Mutating a minibinder against a bacterial plasmid maintenance system killer protein

Target sequence: MQITYEDDSVRELFEDLCQVQMPKGLMKKQIDPELTRAVKKRYDQLRAADNFYIFQATGLGKPHSLTGMEGCYGVHVTANWRLVVKPIANDTLPETLKNCDTVQIKGVVDYHGKGAKNNWIIP

Starting binder sequence: MSEFEEEEELFLRMVIALFKENDRKDLIETLKEIASNWIERAEKYAKENYDSIDEETIKYILRLFEEFVKKILEEAKKELQ

Predicted complex (target, then binder):
């Protein structure tokens, strides 16, 4: 799929995290190399899938809808870490997602549940 | 069952793309995760049909999984020659 970002800030932080280019030191804290590798693995899987339906069908990262974030999905990375994505589509019905070739990266979060303190490292 | 058949070509294209862009460790982990999820989907199918399922049906479902994985790997090898 084509990868888009919520904004340029998210894009710059994500590309820095995944070491797509020389690190700029934009991340506020030292990130576990295993987290970095696992996030990049999910990024590569999203790029390799033709549409969001087939990505879901693989079950990679157990994509799950997020309460309070309409049309967004959490994708497990490692431990409680989630890659949060939004398929660019009019709805989330299977037929719609079979034609969805673009996914927006919204962020990376250490997720502890609704109403818990969740730590977003991106944005 | 037809959803498993409809997905085959899309999974093959995805696997080929991963061979081009992913490192070998990440590819192996990805293929293992896909295979594990396939088993879970087959197990869910078996549980949803529990009263109608017998040992021979379970063996058939497991053979379909094995054949699917083999077919995906064979097509991936041909595409990467």
């Amino acid at each position: 799929m084509q990868i888009t970002y919520e904004d340029d800030s998210v894009r710059e932080l994500f590309e820095d995290l995944c070491q797509v280019q020389m690190p700029k030191g934009l991340m506020k804290k030292q990130i576990d190399p295993e987290l970095t590798r696992a996030v990049k693995k999910r990024y590569d899987q999203l790029r390799a899938a033709d549409n969001f339906y087939i990505f879901q069908a693989t079950g990679l990262g157990k994509p799950h809808s997020l309460t309070g974030m309409e049309g967004c999905y959490g994708v497990h990375v490692t431990a409680n870490w989630r890659l949060v994505v939004k398929p660019i589509a009019n709805d989330t019905l299977p037929e719609t997602l079979k034609n969805c070739d673009t996914v927006q990266i919204k962020g990376v979060v250490d997720y502890h549940g609704k109403g818990a303190k969740n730590n977003w490292i991106i944005p | 069952m037809s959803e498993f058949e409809e997905e085959e070509e899309l999974f093959l294209r995805m696997v080929i793309a991963l061979f081009k862009e992913n490192d070998r460790k990440d590819l192996i982990e990805t293929l293992k995760e896909i295979a594990s999820n396939w088993i879970e989907r087959a197990e869910k199918y078996a549980k949803e049909n529990y009263d109608s399922i017998d040992e021979e049906t379970i063996k058939y479902i497991l053979r379909l999984f094995e054949e699917f994985v083999k077919k995906i790997l064979e097509e991936a090898k041909k595409e990467l020659q």

The site is a mostly helical stretch of the target. Its R37, K41 and R42 form a positively charged patch, Q45, A48, I54, A57 and T58 line the middle, and a loop from G59 to K62 borders one side. The 81-residue binder meets this surface with its first two helices.

All structures and outcomes here are computed rather than measured, and every verdict on binding comes from a predicted score for the interface. Each variant is compared with the parent sequence, meaning the best design up to that point.

1. What does N37I do in the binder's second helix? N37 lies against the target's T58 and G59, hydrogen bonding to their backbone and to K62. The variant is a poorer predicted binder. Isoleucine rests against G59 and L60 but makes none of those hydrogen bonds. The binder's E40 also loses its salt bridge to target K62, while its E3 gains one to K98. The exposed backbone here probably needs a polar partner, which a hydrocarbon side chain cannot supply.

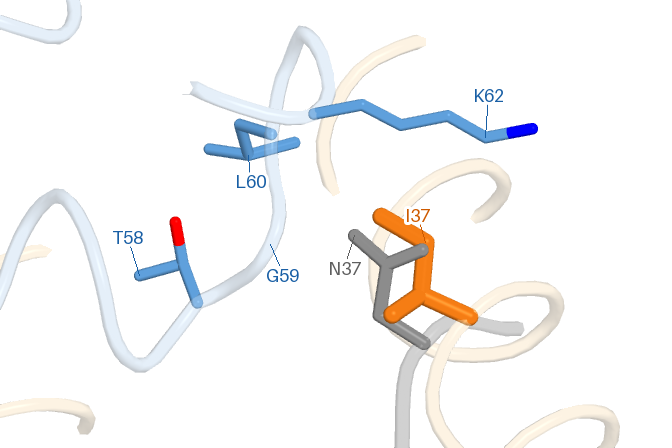
N37I beside target T58, G59, L60 and K62, with the old side chain in gray, the new one in orange and target residues in blue. Dashes in these pictures mark polar contacts in a single prediction; the text counts only contacts that most of the models share.

2. How does L18I fare in the first helix? The binder's L18 sits against the target's Q45 and A48. The modelled interface deteriorates. Isoleucine keeps A48 but loses Q45; elsewhere, binder N37 eases off T58 and binder E3 pairs with K98. Leucine and isoleucine are the same size, but isoleucine branches nearer the backbone, which likely leaves less bulk where Q45 lies.

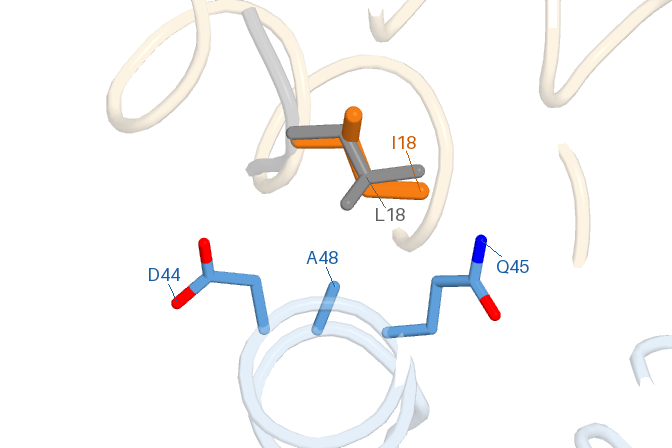
L18I with target D44, Q45 and A48.

3. What follows from E33Q, which swaps an acid for its amide? In the second helix, E33 forms a salt bridge with the target's R42, leans on L60 and hydrogen bonds to the backbone of G61. The variant is far inferior by the score. The prediction cannot place it reliably on the target, so there are no new contacts to interpret. Glutamine has nearly the shape of glutamate, which suggests that the negative charge facing R42 is what matters.

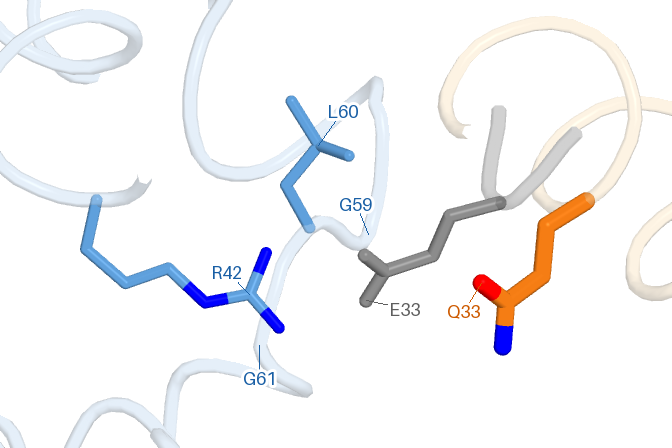
E33Q, laid onto the parent's pose, with target R42, G59, L60 and G61.

4. What happens with N22A, in the loop between the binder's first two helices? N22 only grazes the target's D44. This variant is a better predicted binder and becomes the parent sequence. Alanine also just grazes D44. The binder's E21 is no longer near that acid, its E3 gains a salt bridge to K98, and its N37 eases off T58. Less repulsion between acids may help, but these shifts also occur in variants that score lower, so the contacts do not settle the cause.

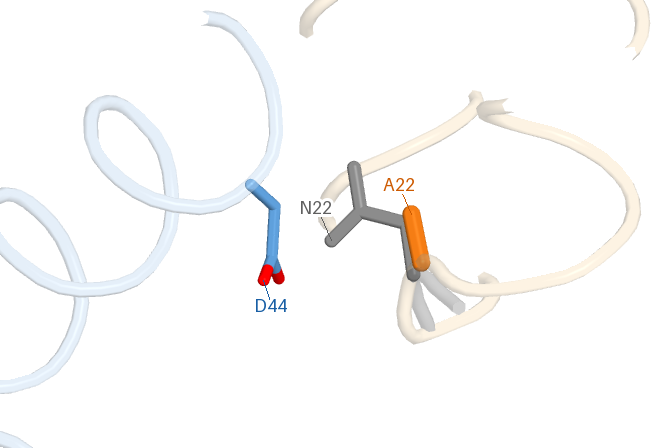
N22A next to target D44.

5. How does the new parent respond to E33A? The binder's E33 still engages target R42, L60 and the G61 backbone. The modelled interface deteriorates sharply. Alanine merely brushes T58 and L60, with no salt bridge or hydrogen bond. Binder N37 gains contacts with A57 and T58, but the salt bridges from binder D26 to R37 and from E3 to K98 disappear. As with glutamine, the missing charge is the likely cause, and alanine gives up length as well.

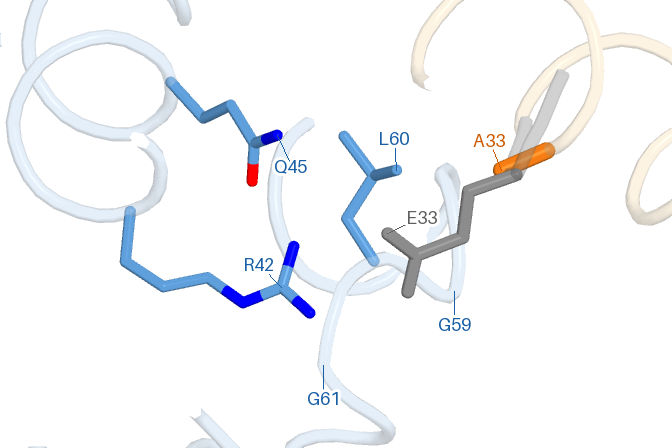
E33A with target R42, Q45, G59, L60 and G61.

6. What does L18I do now that N22A is present? The binder's leucine contacts target Q45 and A48, as before. The variant is inferior by the score. Isoleucine again keeps only A48, and the binder also loses the contact of I34 with T58 and the salt bridge from E3 to K98. Losing Q45 in both backgrounds supports the idea that leucine's shape fits this spot.

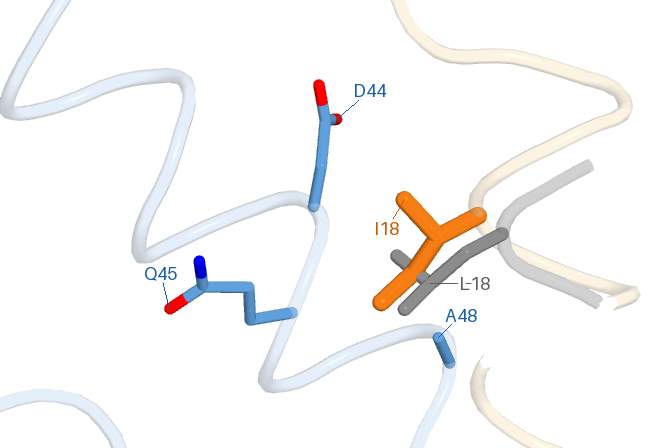
L18I in the N22A background, with target D44, Q45 and A48.

7. What comes of N37F, which brings an aromatic ring to the second helix? The parent's N37 touches target G59 and hydrogen bonds to K62 and to the backbone of T58 and G59. The result is a poorer predicted binder. Phenylalanine lies against T58 and G59 without those bonds. Binder E40 loses its salt bridge to K62, and binder R41 its hydrogen bond to the A57 backbone. With both isoleucine and phenylalanine, nonpolar contact seems unable to replace the polar network.

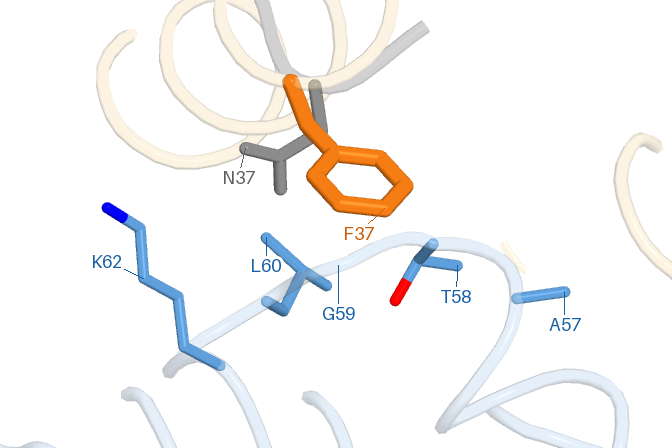
N37F with target A57, T58, G59, L60 and K62.

8. Where does L18V lead? It shortens the binder side chain that meets target Q45 and A48. The variant is far inferior by the score. Valine misses Q45 and scarcely reaches A48, and binder I34 comes away from T58. Contact dwindles from leucine to isoleucine to valine in step with the outcomes, so reach probably matters here as well as hydrophobicity.

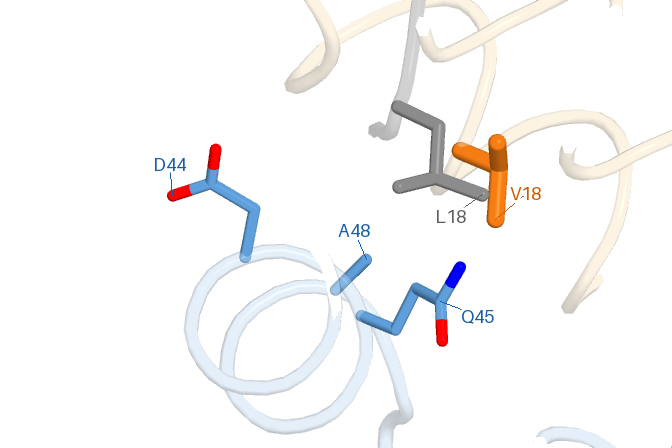
L18V with target D44, Q45 and A48.

9. What is the effect of E33V? A small, branched hydrocarbon replaces the binder glutamate that meets target R42, L60 and G61. The variant is a much poorer predicted binder, and no dependable bound arrangement emerges. Glutamine, alanine and valine differ in size and polarity but all lack a charge, so the simplest inference is that this position needs its acid.

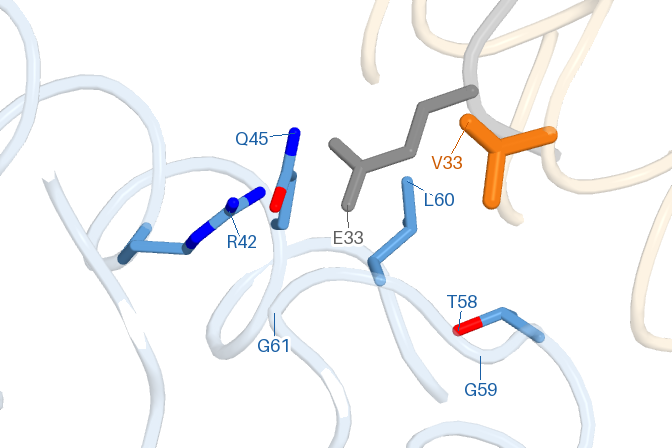
E33V with target R42, Q45, T58, G59, L60 and G61.

10. What about R41K, which exchanges one basic residue for another in the binder's second helix? R41 hydrogen bonds to the backbone of target A57. The variant is about level by the score, and the parent keeps its arginine. Lysine makes the same bond, so either long hydrogen bond donor appears adequate.

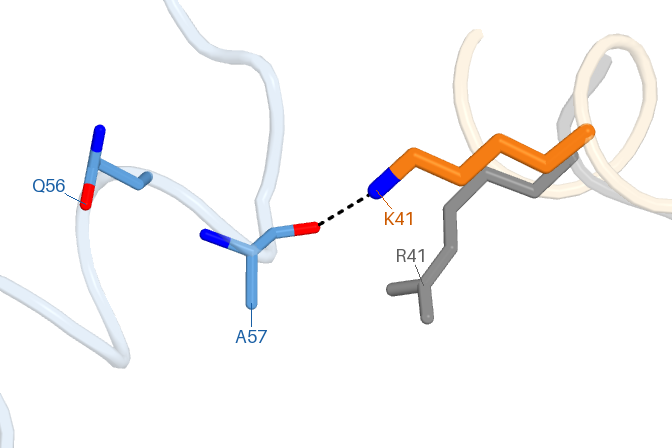
R41K with target Q56 and A57.

11. What does L27A do, early in the binder's second helix? L27 has no consistent contact with the target. The modelled interface improves, and L27A joins N22A in the parent sequence. Alanine makes no consistent contact either, but the binder's A22 now settles against target D44. A smaller side chain may let the nearby loop sit closer, although the contacts cannot establish such an indirect effect.

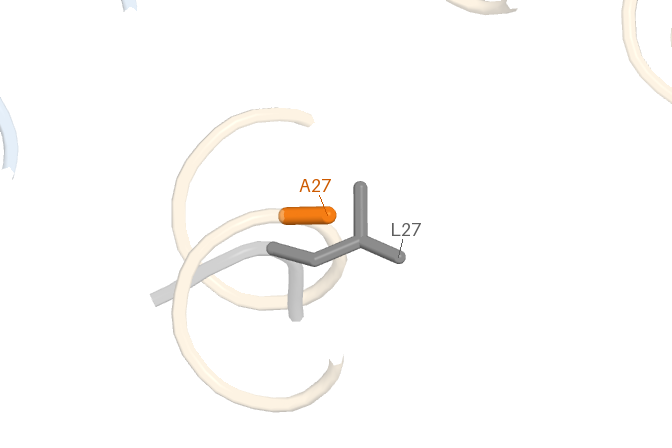
L27A, with no target residue near enough to be drawn.

12. How does E21I fare, at the end of the binder's first helix? In this parent, E21 makes only glancing contact with target R47. Predicted binding is essentially unchanged, and the mutation is not kept. Isoleucine lies against D44, R47 and A48, while binder K25 loses its contact with target R37. Covering charged residues with a hydrocarbon may offer little net benefit.

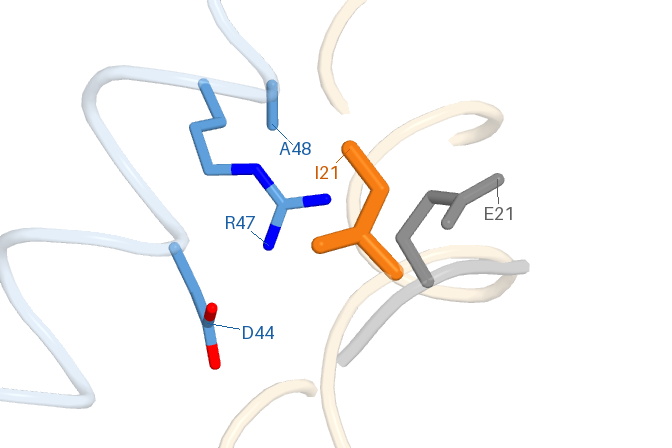
E21I with target D44, R47 and A48.

13. What happens with T30N, which trades one small polar residue for another in the second helix? The binder's T30 hydrogen bonds to target Q45 and nestles against both Q45 and L60. The modelled interface deteriorates greatly. Asparagine keeps the bond and the contact with Q45 but loses L60. Threonine offers a hydroxyl for polar partners and a methyl for nonpolar ones, and this position probably needs both characters.

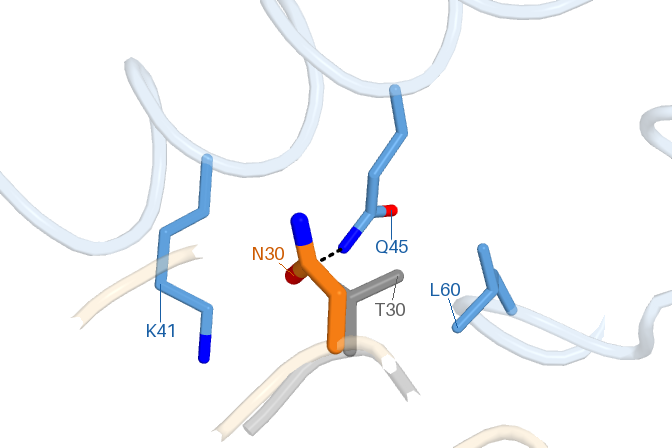
T30N with target K41, Q45 and L60.

14. What follows from E7L, near the start of the binder's first helix? E7 touches target Y53 and hydrogen bonds to it. The variant is superior by the score, so E7L is carried forward with N22A and L27A. Leucine only skims Y53, I54 and A57, and the neighbouring binder residue E6 gains a salt bridge to target K98. That pairing may contribute, as may removing a charge from a largely nonpolar patch, but leucine's own light contacts explain little.

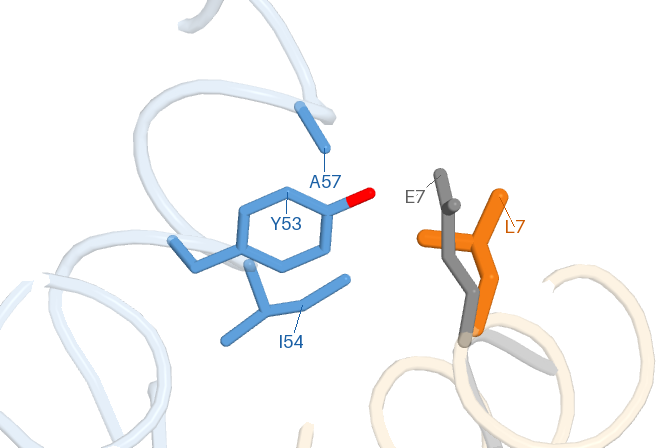
E7L with target Y53, I54 and A57.

15. How does T30N behave alongside E7L? The binder's T30 still touches target L60 and Q45, with a hydrogen bond to the latter. The variant is a much poorer predicted binder. Asparagine keeps that bond and adds contact with target K41, and binder F11 gains contact with T58, but L60 is lost again. The repeat strengthens the inference that a hydrogen bond alone is not enough here.

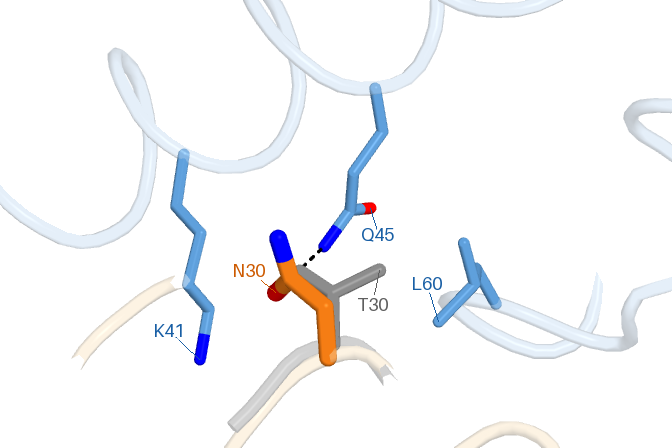
T30N in the E7L background, with target K41, Q45 and L60.

16. What does M14Q do in the middle of the binder's first helix? M14 stretches among target Q45, A48, A49 and T58. The variant is far inferior by the score. Glutamine keeps A49 but shifts toward I54 and D50, hydrogen bonding to the side chain and backbone of D50. Binder F11 gains contact with A57, while W38 loses T58 and E6 loses its salt bridge to K98. The new bonds apparently cannot make up for leaving the hollow that flexible, nonpolar methionine fills.

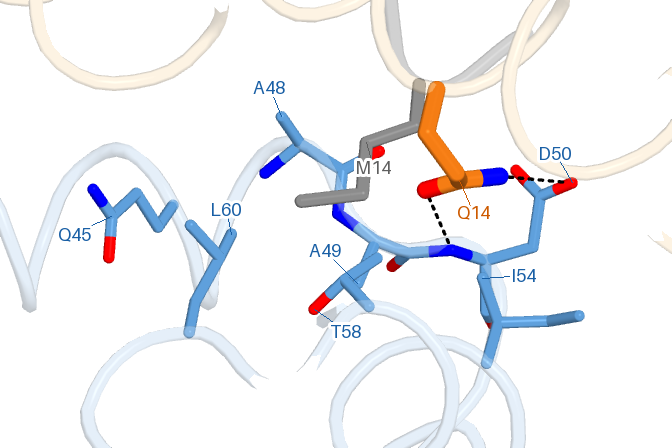
M14Q with target Q45, A48, A49, D50, I54, T58 and L60.

17. What does E21I do in the present parent? Here the binder's E21 has no persistent contact with the target. The modelled interface is about as good as before, and the parent stands. Isoleucine again meets D44, R47 and A48, and binder R13 gains contact with D50. As in the earlier background, extra contact at this position seems to add little.

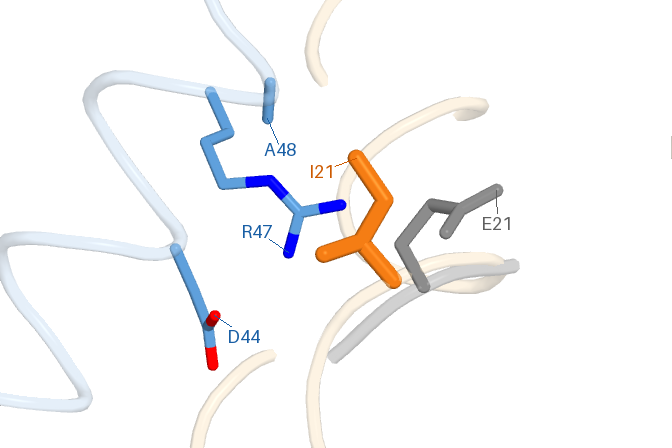
E21I in the E7L background, with target D44, R47 and A48.

The best design overall carries E7L, N22A and L27A. It is a far better predicted binder than the starting design, and its interface is modelled with confidence.

Final binder sequence: MSEFEELEELFLRMVIALFKEADRKDAIETLKEIASNWIERAEKYAKENYDSIDEETIKYILRLFEEFVKKILEEAKKELQ

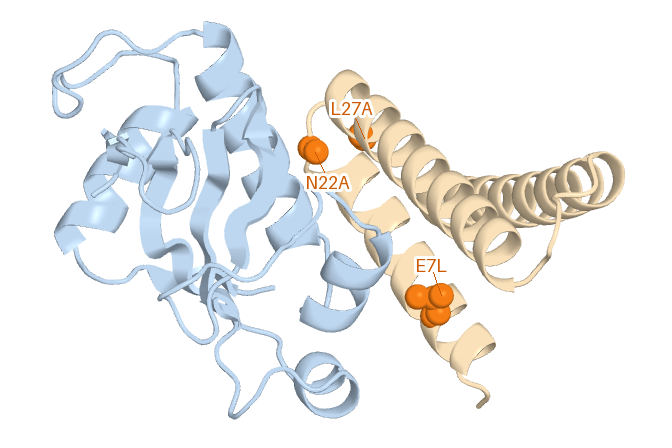
The final complex, with the target in pale blue, the binder in pale orange and the side chains that differ from the start as orange spheres.

The predictions favor keeping a set of closely matched side chains at the heart of this site. Binder position 33 needs an acid facing target R42 and the G61 backbone. Position 30 suits threonine, which hydrogen bonds to Q45 while touching L60. Position 14 favors nonpolar methionine among Q45, A48, A49 and T58, and position 18 favors leucine, which reaches both Q45 and A48. Position 37 suits a polar side chain that can bond to the backbone of T58 and G59. Around these, binder D26, E29, E40 and R13 form salt bridges with the target, though no variant tests them directly.

The predicted gains come from positions at or away from the rim: leucine at 7, near target Y53, and alanine at 22 and 27. Lysine at 41 and isoleucine at 21 are tolerated without benefit. The predictions argue against removing the charge at 33, putting an amide at 14 or 30, using side chains that branch near the backbone at 18, and replacing the hydrogen bonds at 37 with nonpolar bulk.